# A nanobody against ribosome-binding factor A: questions at the interface

Q: What stands out on this target surface?

A: A glutamate. It sits in a helix, a negative charge beside a loop and strands that offer mostly uncharged side chains and exposed backbone. The target is ribosome-binding factor A from Chloroflexota, possibly one domain of it, and the binder is a nanobody.

Target sequence: MDDLRFLKVNSLIKQELSNIIENEISDPRVNTIVTIQKIKSSKDFSVIKIYVSLLCDDNEVKSVYKGLKSSEGYVRKLLQLAIKNIRFGKLSFQIDSTPKNVLGVSKLLDSINN

Starting binder sequence: QVQLQQSGGGLVQAGGSLRLSCAASGRPLNNYIVGWFRQAPGKEREFVGGIRWSSGRTTYADSVRGRFTISRDDAKATVYLQMNSLKPEDTAVYYCATEPADAALSPSSWNGIWGQGTQVTVSS

Here is the predicted structure of the unmutated complex.
């Protein structure tokens, strides 16, 4: 796959994943606002890492993350239905470990992403 | 580019209600998250709740869940924090903040635009 097509596919994946995460995850632990910060894909899309930030109370971050992890298979299935001409491998949710400003969410992210 | 103007604070007795407003100007909020935060004297700033503008999805800290409600008015580009059943421990300066759509291209930054703050005082 050439570099331009790879970038276009990654942009489409991010767009579709943002919609799926906002509207289709039913796990009750995913009860907050989840934002995709970035996606890192292998060239053959056998591995897709999805870096997210969570807007929630500090004491809920671990539970929300577990709900996201348990939803990976379902999210992959929906992504595959949305983008039919590419075979996707494993999706993996990661909490974005890069520091944010002094908001409480940023402090919690440090405690989870070790 | 985006600017946030807050209003609606004041003094209220315990059990009372207040509505805070956070009006945005400069850019549409279509791809923004708006958060409410508060800071009591001598304490760190803490999360209260938030709203994703595009979907209207809300979330709340445990300490305010069931008492506070966040809503939006698209026409006025305004987010509201309705505070009911107020307690003395809710006394704080309340801030709204937003992460602009351009910041979504920054993989690691919640460095959004902050409102000026408004005092809420709950007397017993």
């Amino acid at each position: 796959m050439d570099d331009l097509r790879f970038l276009k596919v990654n942009s489409l994946i991010k767009q579709e994943l943002s919609n799926i995460i906002e509207n289709e995850i039913s796990d009750p632990r995913v009860n907050t606002i989840v934002t995709i910060q970035k996606i890192k894909s292998s060239k053959d899309f056998s591995v897709i890492k999805i870096y997210v930030s969570l807007l929630c109370d500090d004491n809920e971050v671990k539970s929300v993350y577990k709900g996201l992890k348990s939803s990976e298979g379902y999210v992959r299935k929906l992504l595959q239905l949305a983008i039919k001409n590419i075979r996707f491998g494993k999706l993996s949710f990661q909490i974005d470990s890069t520091p944010k400003n002094v908001l409480g969410v940023s402090k919690l992210l440090d405690s989870i992403n070790n | 580019q985006v600017q946030l103007q807050q209003s609606g604070g004041g003094l209220v007795q315990a059990g009372g209600s207040l509505r805070l407003s956070c009006a945005a100007s400069g850019r549409p909020l279509n791809n923004y998250i708006v958060g409410w935060f508060r800071q009591a004297p001598g304490k760190e700033r803490e999360f209260v709740g938030g709203i994703r503008w595009s979907s209207g999805r809300t979330t709340y800290a445990d300490s305010v869940r069931g008492r506070f409600t966040i809503s939006r008015d698209d026409a006025k580009a305004t987010v509201y924090l309705q505070m009911n059943s107020l307690k003395p421990e809710d006394t704080a300066v309340y801030y709204c903040a937003t992460e602009p759509a351009d910041a979504a291209l920054s993989p690691s930054s919640w460095n959004g635009i902050w409102g000026q703050g408004t005092q809420v005082t709950v007397s017993s």

That glutamate is E22. Around it lie the loop V30 to I33, the strand residues V34, T35 and Q37, and a second patch formed by S53, L54, L55 and C56. E60 and K100 lie in helices nearby. Numbers run sequentially along each chain.

Q: How far can the answers below be trusted?

A: Structures and outcomes alike are computed by a prediction model, not measured, and real binding may differ. For the starting binder, the model cannot settle on a reliable placement against the target.

## The CDR3 loop

Q: Evaluate the mutation G112D, near the end of the binder's CDR3: is it predicted to be a better binder, a worse binder, or equivalent? G112 has no dependable contacts to report, because the parent itself is not confidently placed.

A: Worse binder, by prediction, so the parent stays. D112 is not reliably placed either. The mutation adds a negative charge and a side chain where there was none, but no contact explains the result.

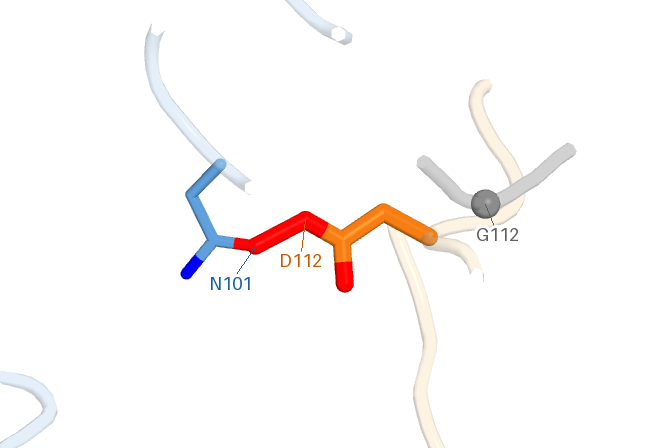
Close-up of G112D, with the old side chain in gray, the new one in orange and the target's residues, here N101, in blue. Dashes in these pictures mark polar contacts in a single prediction; only those that persist from model to model count as bonds in the text.

Q: Would ordering S109E be expected to give me a better binder than I have now? S109 is also in CDR3, and its contacts are equally unknown in the unplaced parent.

A: Yes, a better binder is predicted, and S109E becomes the parent. The complex now has a usable pose, yet E109 itself holds no lasting contact with the target. The contacts therefore don't show why a negative charge helps here.

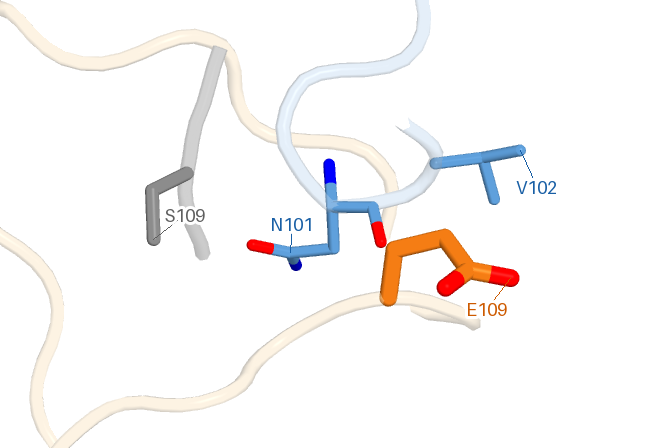
Close-up of S109E, the old binder laid onto the new pose, with N101 and V102 of the target.

Q: Would you be so kind as to tell me whether the A104W variant is predicted to bind more tightly or more loosely than the parent? A104, in the middle of CDR3, only grazes the target's Q37.

A: More loosely, according to the model, and the parent is kept. With W104 the reliable placement is gone. A likely reason is size: tryptophan is far bulkier than alanine, and this spot may have little room for it.

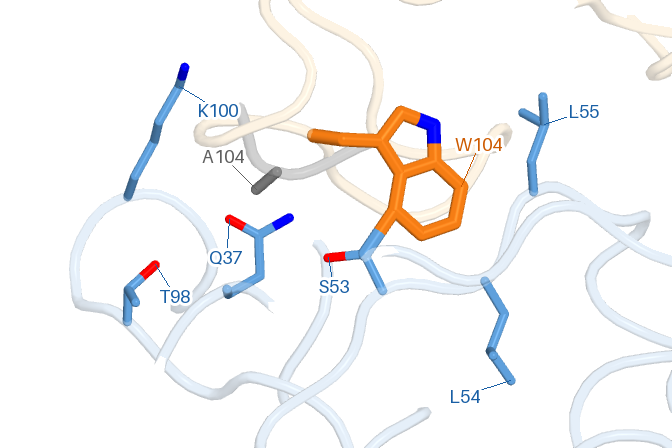
Close-up of A104W, with Q37, S53, L54, L55, T98 and K100 of the target.

## CDR2 by the helix and loop, and CDR3 alongside

Q: Does R52Y sacrifice predicted binding strength? In CDR2, R52 forms a salt bridge with the target's E22, lies against I33, and uses its side chain to hydrogen-bond T35 and the backbone of V34.

A: Yes, a large share of the predicted strength is sacrificed, and R52 stays. The model no longer finds a pose it trusts. Tyrosine carries no positive charge, so it cannot replace the salt bridge to E22, which probably accounts for much of the loss.

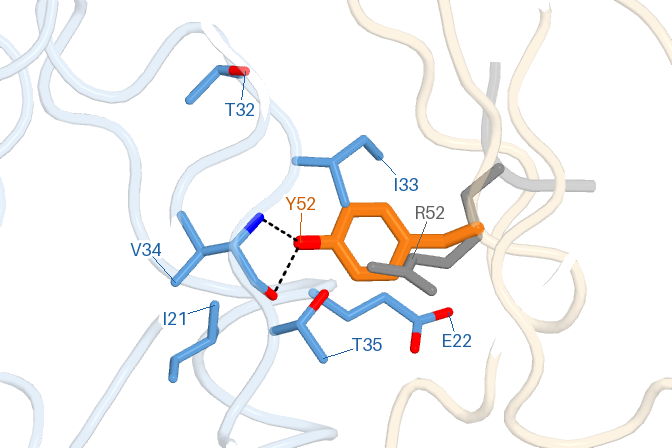
Close-up of R52Y, with I21, E22, T32, I33, V34 and T35 of the target.

Q: I'd be very thankful if you could tell me whether the E109F variant loses or gains predicted affinity relative to the parent. E109, in CDR3, has no lasting contact with the target.

A: It loses affinity in the prediction, so E109 remains. F109 leaves the complex without a dependable pose. The mutation trades a charge for a greasy ring, but since E109 was touching nothing steadily, the contacts leave the loss unexplained.

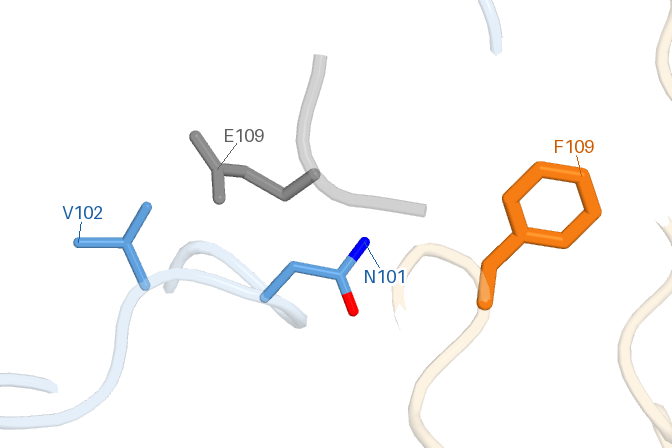
Close-up of E109F, the variant laid onto the earlier design's pose, with N101 and V102 of the target.

Q: Evaluate G50S, at the start of CDR2: predicted better binder, worse binder, or equivalent? G50 makes only glancing contact with the target's I33 and L55.

A: Much the worse binder, by prediction, and the parent is unchanged. The variant has no reliable pose. Serine is larger and more polar than glycine, and perhaps neither property suits a place next to two hydrophobic residues.

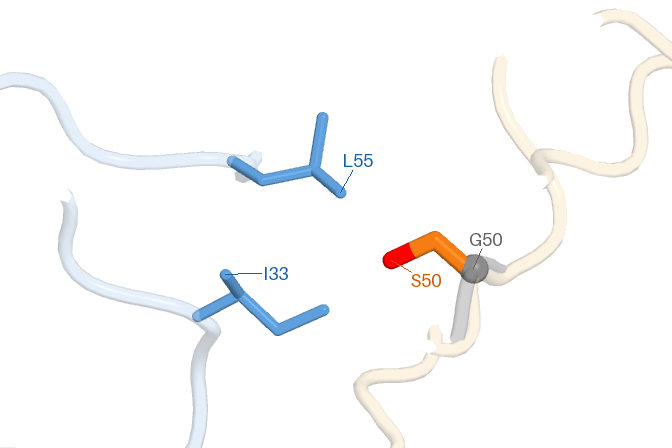
Close-up of G50S, the variant laid onto the earlier design's pose, with I33 and L55 of the target.

Q: Would ordering T59A be expected to give me a better binder than I have now? T59, late in CDR2, hydrogen-bonds T32 and the backbone of N31, and rests against T32, I33 and L55.

A: Yes, a far better binder is predicted, and T59A joins the parent. A59 gives up both hydrogen bonds and the contact with L55, keeping only T32 and I33. Elsewhere, R57 now lies against I33, A104 against T35, and the backbone of D62 hydrogen-bonds E60. Perhaps the smaller side chain lets its neighbors settle better, which would outweigh the lost bonds.

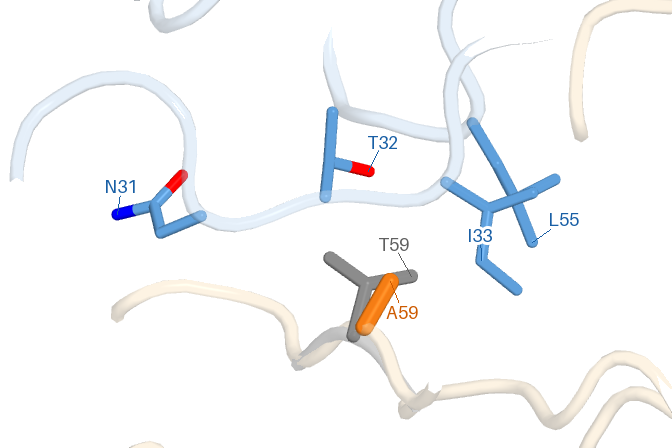
Close-up of T59A, with N31, T32, I33 and L55 of the target.

Q: Would you be so kind as to tell me whether R52Y, now made in the new parent, is predicted to bind more tightly or more loosely? R52 still has its salt bridge with E22, its hydrogen bonds to T35 and the backbone of V34, and its contact with I33; it also lies along E22.

A: Far more loosely, the model says, and R52 is retained again. As before, Y52 comes without a trustworthy pose. The same inference holds: an uncharged ring cannot answer the charge of E22.

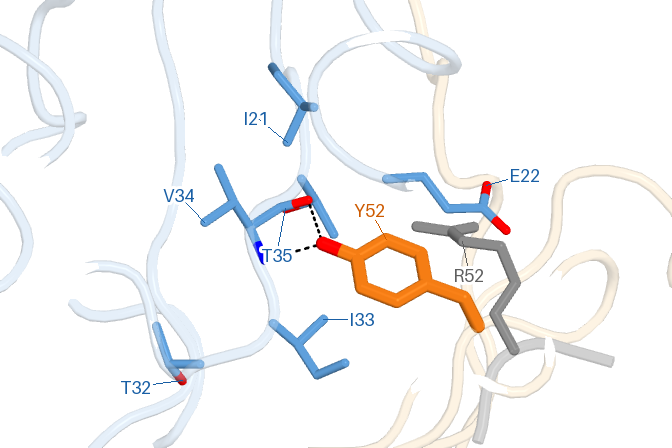
Close-up of R52Y in the later parent, with I21, E22, T32, I33, V34 and T35 of the target.

## CDR3 near the strand, CDR2 near the helix

Q: Does D102F sacrifice predicted binding strength? D102 is in CDR3 and keeps no stable contact with the target.

A: Yes, heavily, in the prediction, and D102 stays. F102 merely brushes Q37. Meanwhile R52 no longer lies along E22, and D62 loses both its backbone hydrogen bond to E60 and its packing there. The large aromatic ring may disturb the fit while earning little itself.

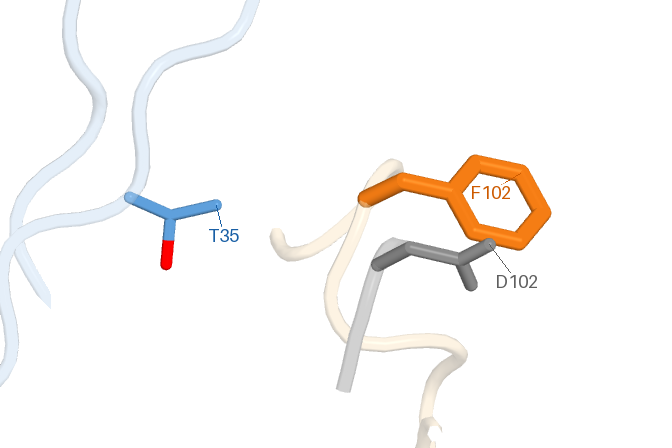
Close-up of D102F, with T35 of the target.

Q: I'd be very thankful if you could tell me whether S55I loses or gains predicted affinity. S55, in CDR2, hydrogen-bonds the target's E22 and sits against it.

A: It loses a great deal of predicted affinity, and the parent stands. No dependable pose remains. Isoleucine has no polar group in its side chain, so it cannot hydrogen-bond E22, a plausible cause of the loss.

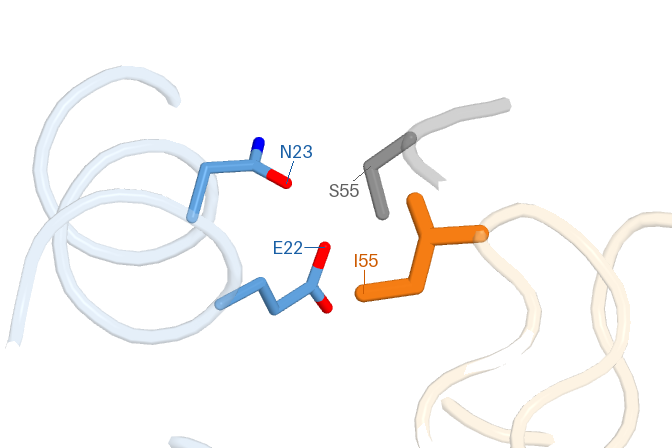
Close-up of S55I, with E22 and N23 of the target.

Q: Evaluate R57I, also in CDR2: predicted better binder, worse binder, or equivalent? The side chain of R57 hydrogen-bonds the backbone of E22, V30 and T32, and lies against E22 and I33.

A: A far worse binder, by prediction, so R57 is kept. The variant cannot be placed with confidence. Isoleucine could still offer a hydrophobic surface to I33, but none of the hydrogen bonds, and that is the likely cost.

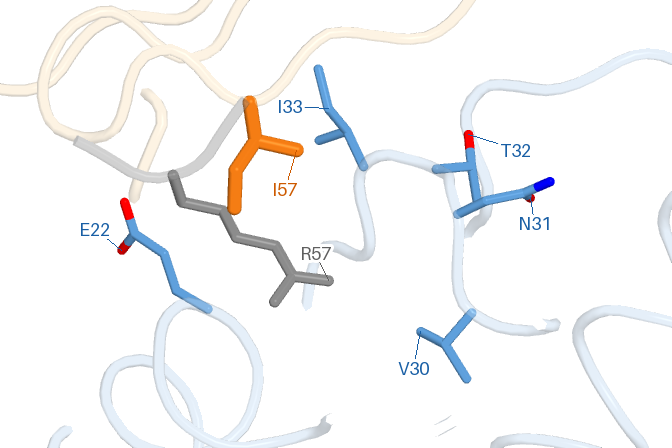
Close-up of R57I, with E22, V30, N31, T32 and I33 of the target.

Q: Would ordering A104T be expected to give me a better binder than I have now? A104 now rests against T35, and its backbone hydrogen-bonds Q37 and S53.

A: No, a far worse binder is predicted, and A104 remains. The whole pose shifts. T104 has only faint contact with K14, I36 and Q37; the binder's P107 loses L55 and C56, and its W110 loses L55. The binder's F37 does pick up V105. Threonine's extra bulk is a likely culprit, as it may be for tryptophan at this position.

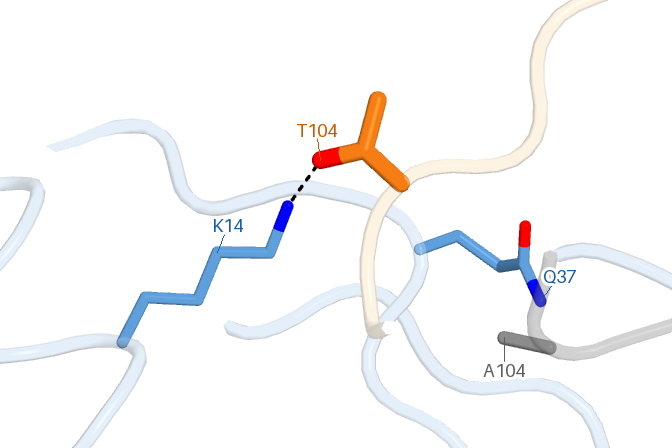
Close-up of A104T, the old binder laid onto the new pose, with K14 and Q37 of the target.

Q: Would you be so kind as to tell me whether A101V, early in CDR3, is predicted to bind more tightly or more loosely than the parent? A101 has just a faint contact with T35.

A: Much more loosely, in the model's view, and the parent is unchanged. V101 touches T35 just as faintly, but nearby A104 no longer rests against T35. The larger side chain may nudge the loop, though so small a change in contacts hardly explains so large a drop.

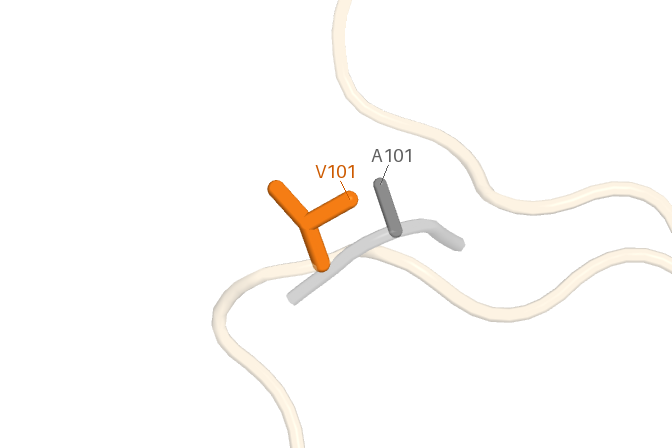
Close-up of A101V, where no target residue is close enough to be drawn.

## The CDR2 side chains at E22, and the CDR3 turn

Q: Does R57Y sacrifice predicted binding strength? R57 still hydrogen-bonds the backbone of E22, V30 and T32 and lies against E22 and I33.

A: Yes, severely, by prediction, and R57 stays in the parent. Y57 leaves no reliable pose. Tyrosine is polar at its tip but uncharged, and it probably cannot replace arginine's several hydrogen bonds; isoleucine at this position fares no better.

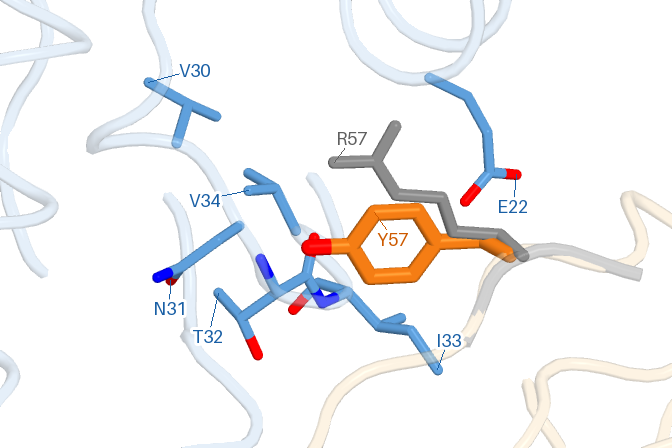
Close-up of R57Y, the variant laid onto the earlier design's pose, with E22, V30, N31, T32, I33 and V34 of the target.

Q: I'd be very thankful if you could tell me whether S55D loses or gains predicted affinity. S55 hydrogen-bonds E22 and sits against it.

A: It loses much of its predicted affinity, so S55 is retained. The confident pose disappears. Aspartate places a second negative charge beside E22, and repulsion between the two is the probable reason.

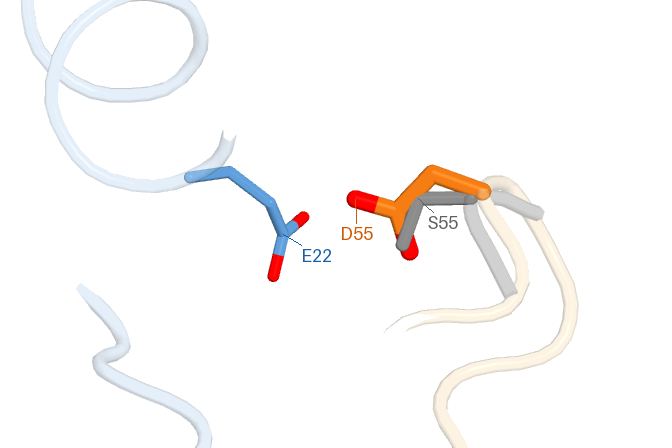
Close-up of S55D, the variant laid onto the earlier design's pose, with E22 of the target.

Q: Evaluate A104G: predicted better binder, worse binder, or equivalent? A104 rests against T35, with backbone hydrogen bonds to Q37 and S53.

A: Better binder, by prediction, and A104G enters the parent. G104 keeps only light contact with Q37 and S53, so the listed contacts weaken and don't explain the gain. The result does fit a position that prefers very small residues.

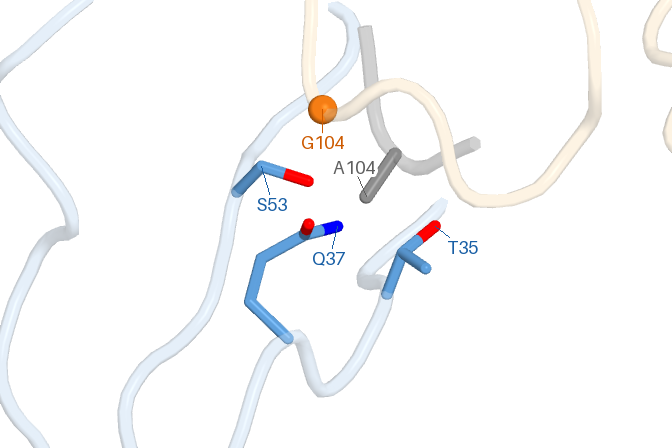
Close-up of A104G, with T35, Q37 and S53 of the target.

Q: Would ordering S106D be expected to give me a better binder than I have now? S106, in CDR3, lightly touches L54.

A: No, a far worse binder is predicted, and S106 stays. The variant has no trustworthy pose. A charged side chain is a poor match for hydrophobic L54, which may be part of the reason.

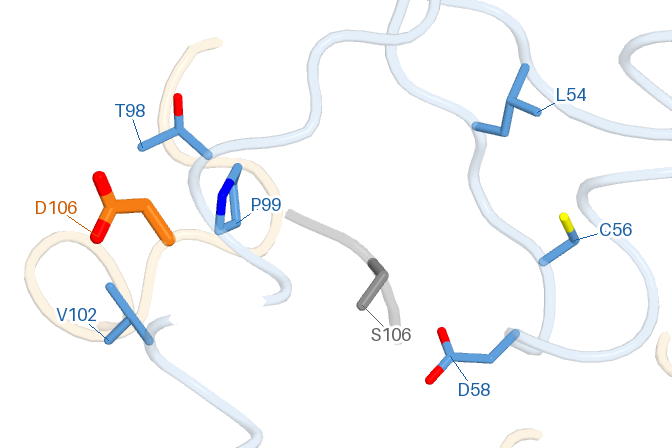
Close-up of S106D, the variant laid onto the earlier design's pose, with L54, C56, D58, T98, P99 and V102 of the target.

## The whole interface

Q: Which design is the overall best?

A: The last parent, carrying S109E, T59A and A104G. It is predicted to be far better than the starting binder, and its modelled pose is confident.

Final binder sequence: QVQLQQSGGGLVQAGGSLRLSCAASGRPLNNYIVGWFRQAPGKEREFVGGIRWSSGRTAYADSVRGRFTISRDDAKATVYLQMNSLKPEDTAVYYCATEPADAGLSPSEWNGIWGQGTQVTVSS

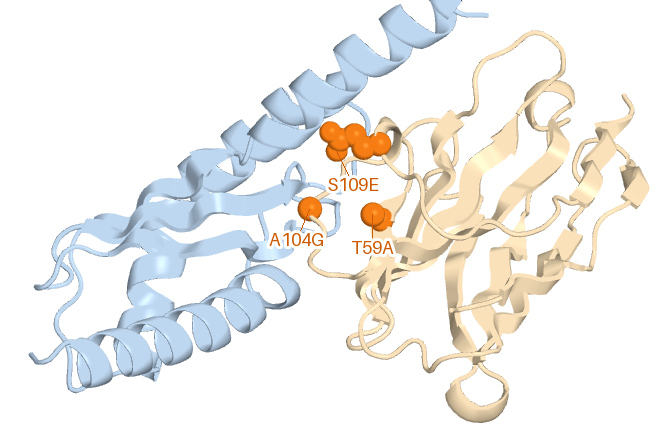
The whole final complex, with the target in pale blue, the binder in pale orange and the side chains that differ from the start as orange spheres.

Q: What does this target want from a binder?

A: The predictions favor a CDR2 built around E22 and the neighboring loop. Position 52 needs arginine, whose positive charge pairs with E22; tyrosine fails there in two different parents. Position 57 also favors arginine, which reaches the backbone of E22, V30 and T32, while isoleucine and tyrosine both fall far behind. Position 55 suits a small polar serine, not a greasy or negatively charged side chain. Position 59 favors alanine against T32 and I33, even at the cost of hydrogen bonds, and position 50 favors glycine over serine.

In CDR3, the predictions favor small residues at 104: glycine beats alanine, while threonine and tryptophan lose to it. They also favor alanine at 101, serine at 106, aspartate at 102 and glycine at 112, each against the single alternative tried. Glutamate at 109 beats both serine and phenylalanine, for reasons the contacts don't reveal.

The rest of the modelled interface was never varied, so its importance is only inferred. The binder's P107, W110 and F47 cover L55, with P107 also reaching C56, and its I33 meets the target's I33. R65 hydrogen-bonds the backbone of N31. D62 hydrogen-bonds E60 through its backbone, although its own negative charge lies close to that glutamate, which makes it a reasonable position to question next.

What to avoid, on these predictions, is removing the arginines, adding negative charge beside E22, or putting bulk into the tight parts of CDR3.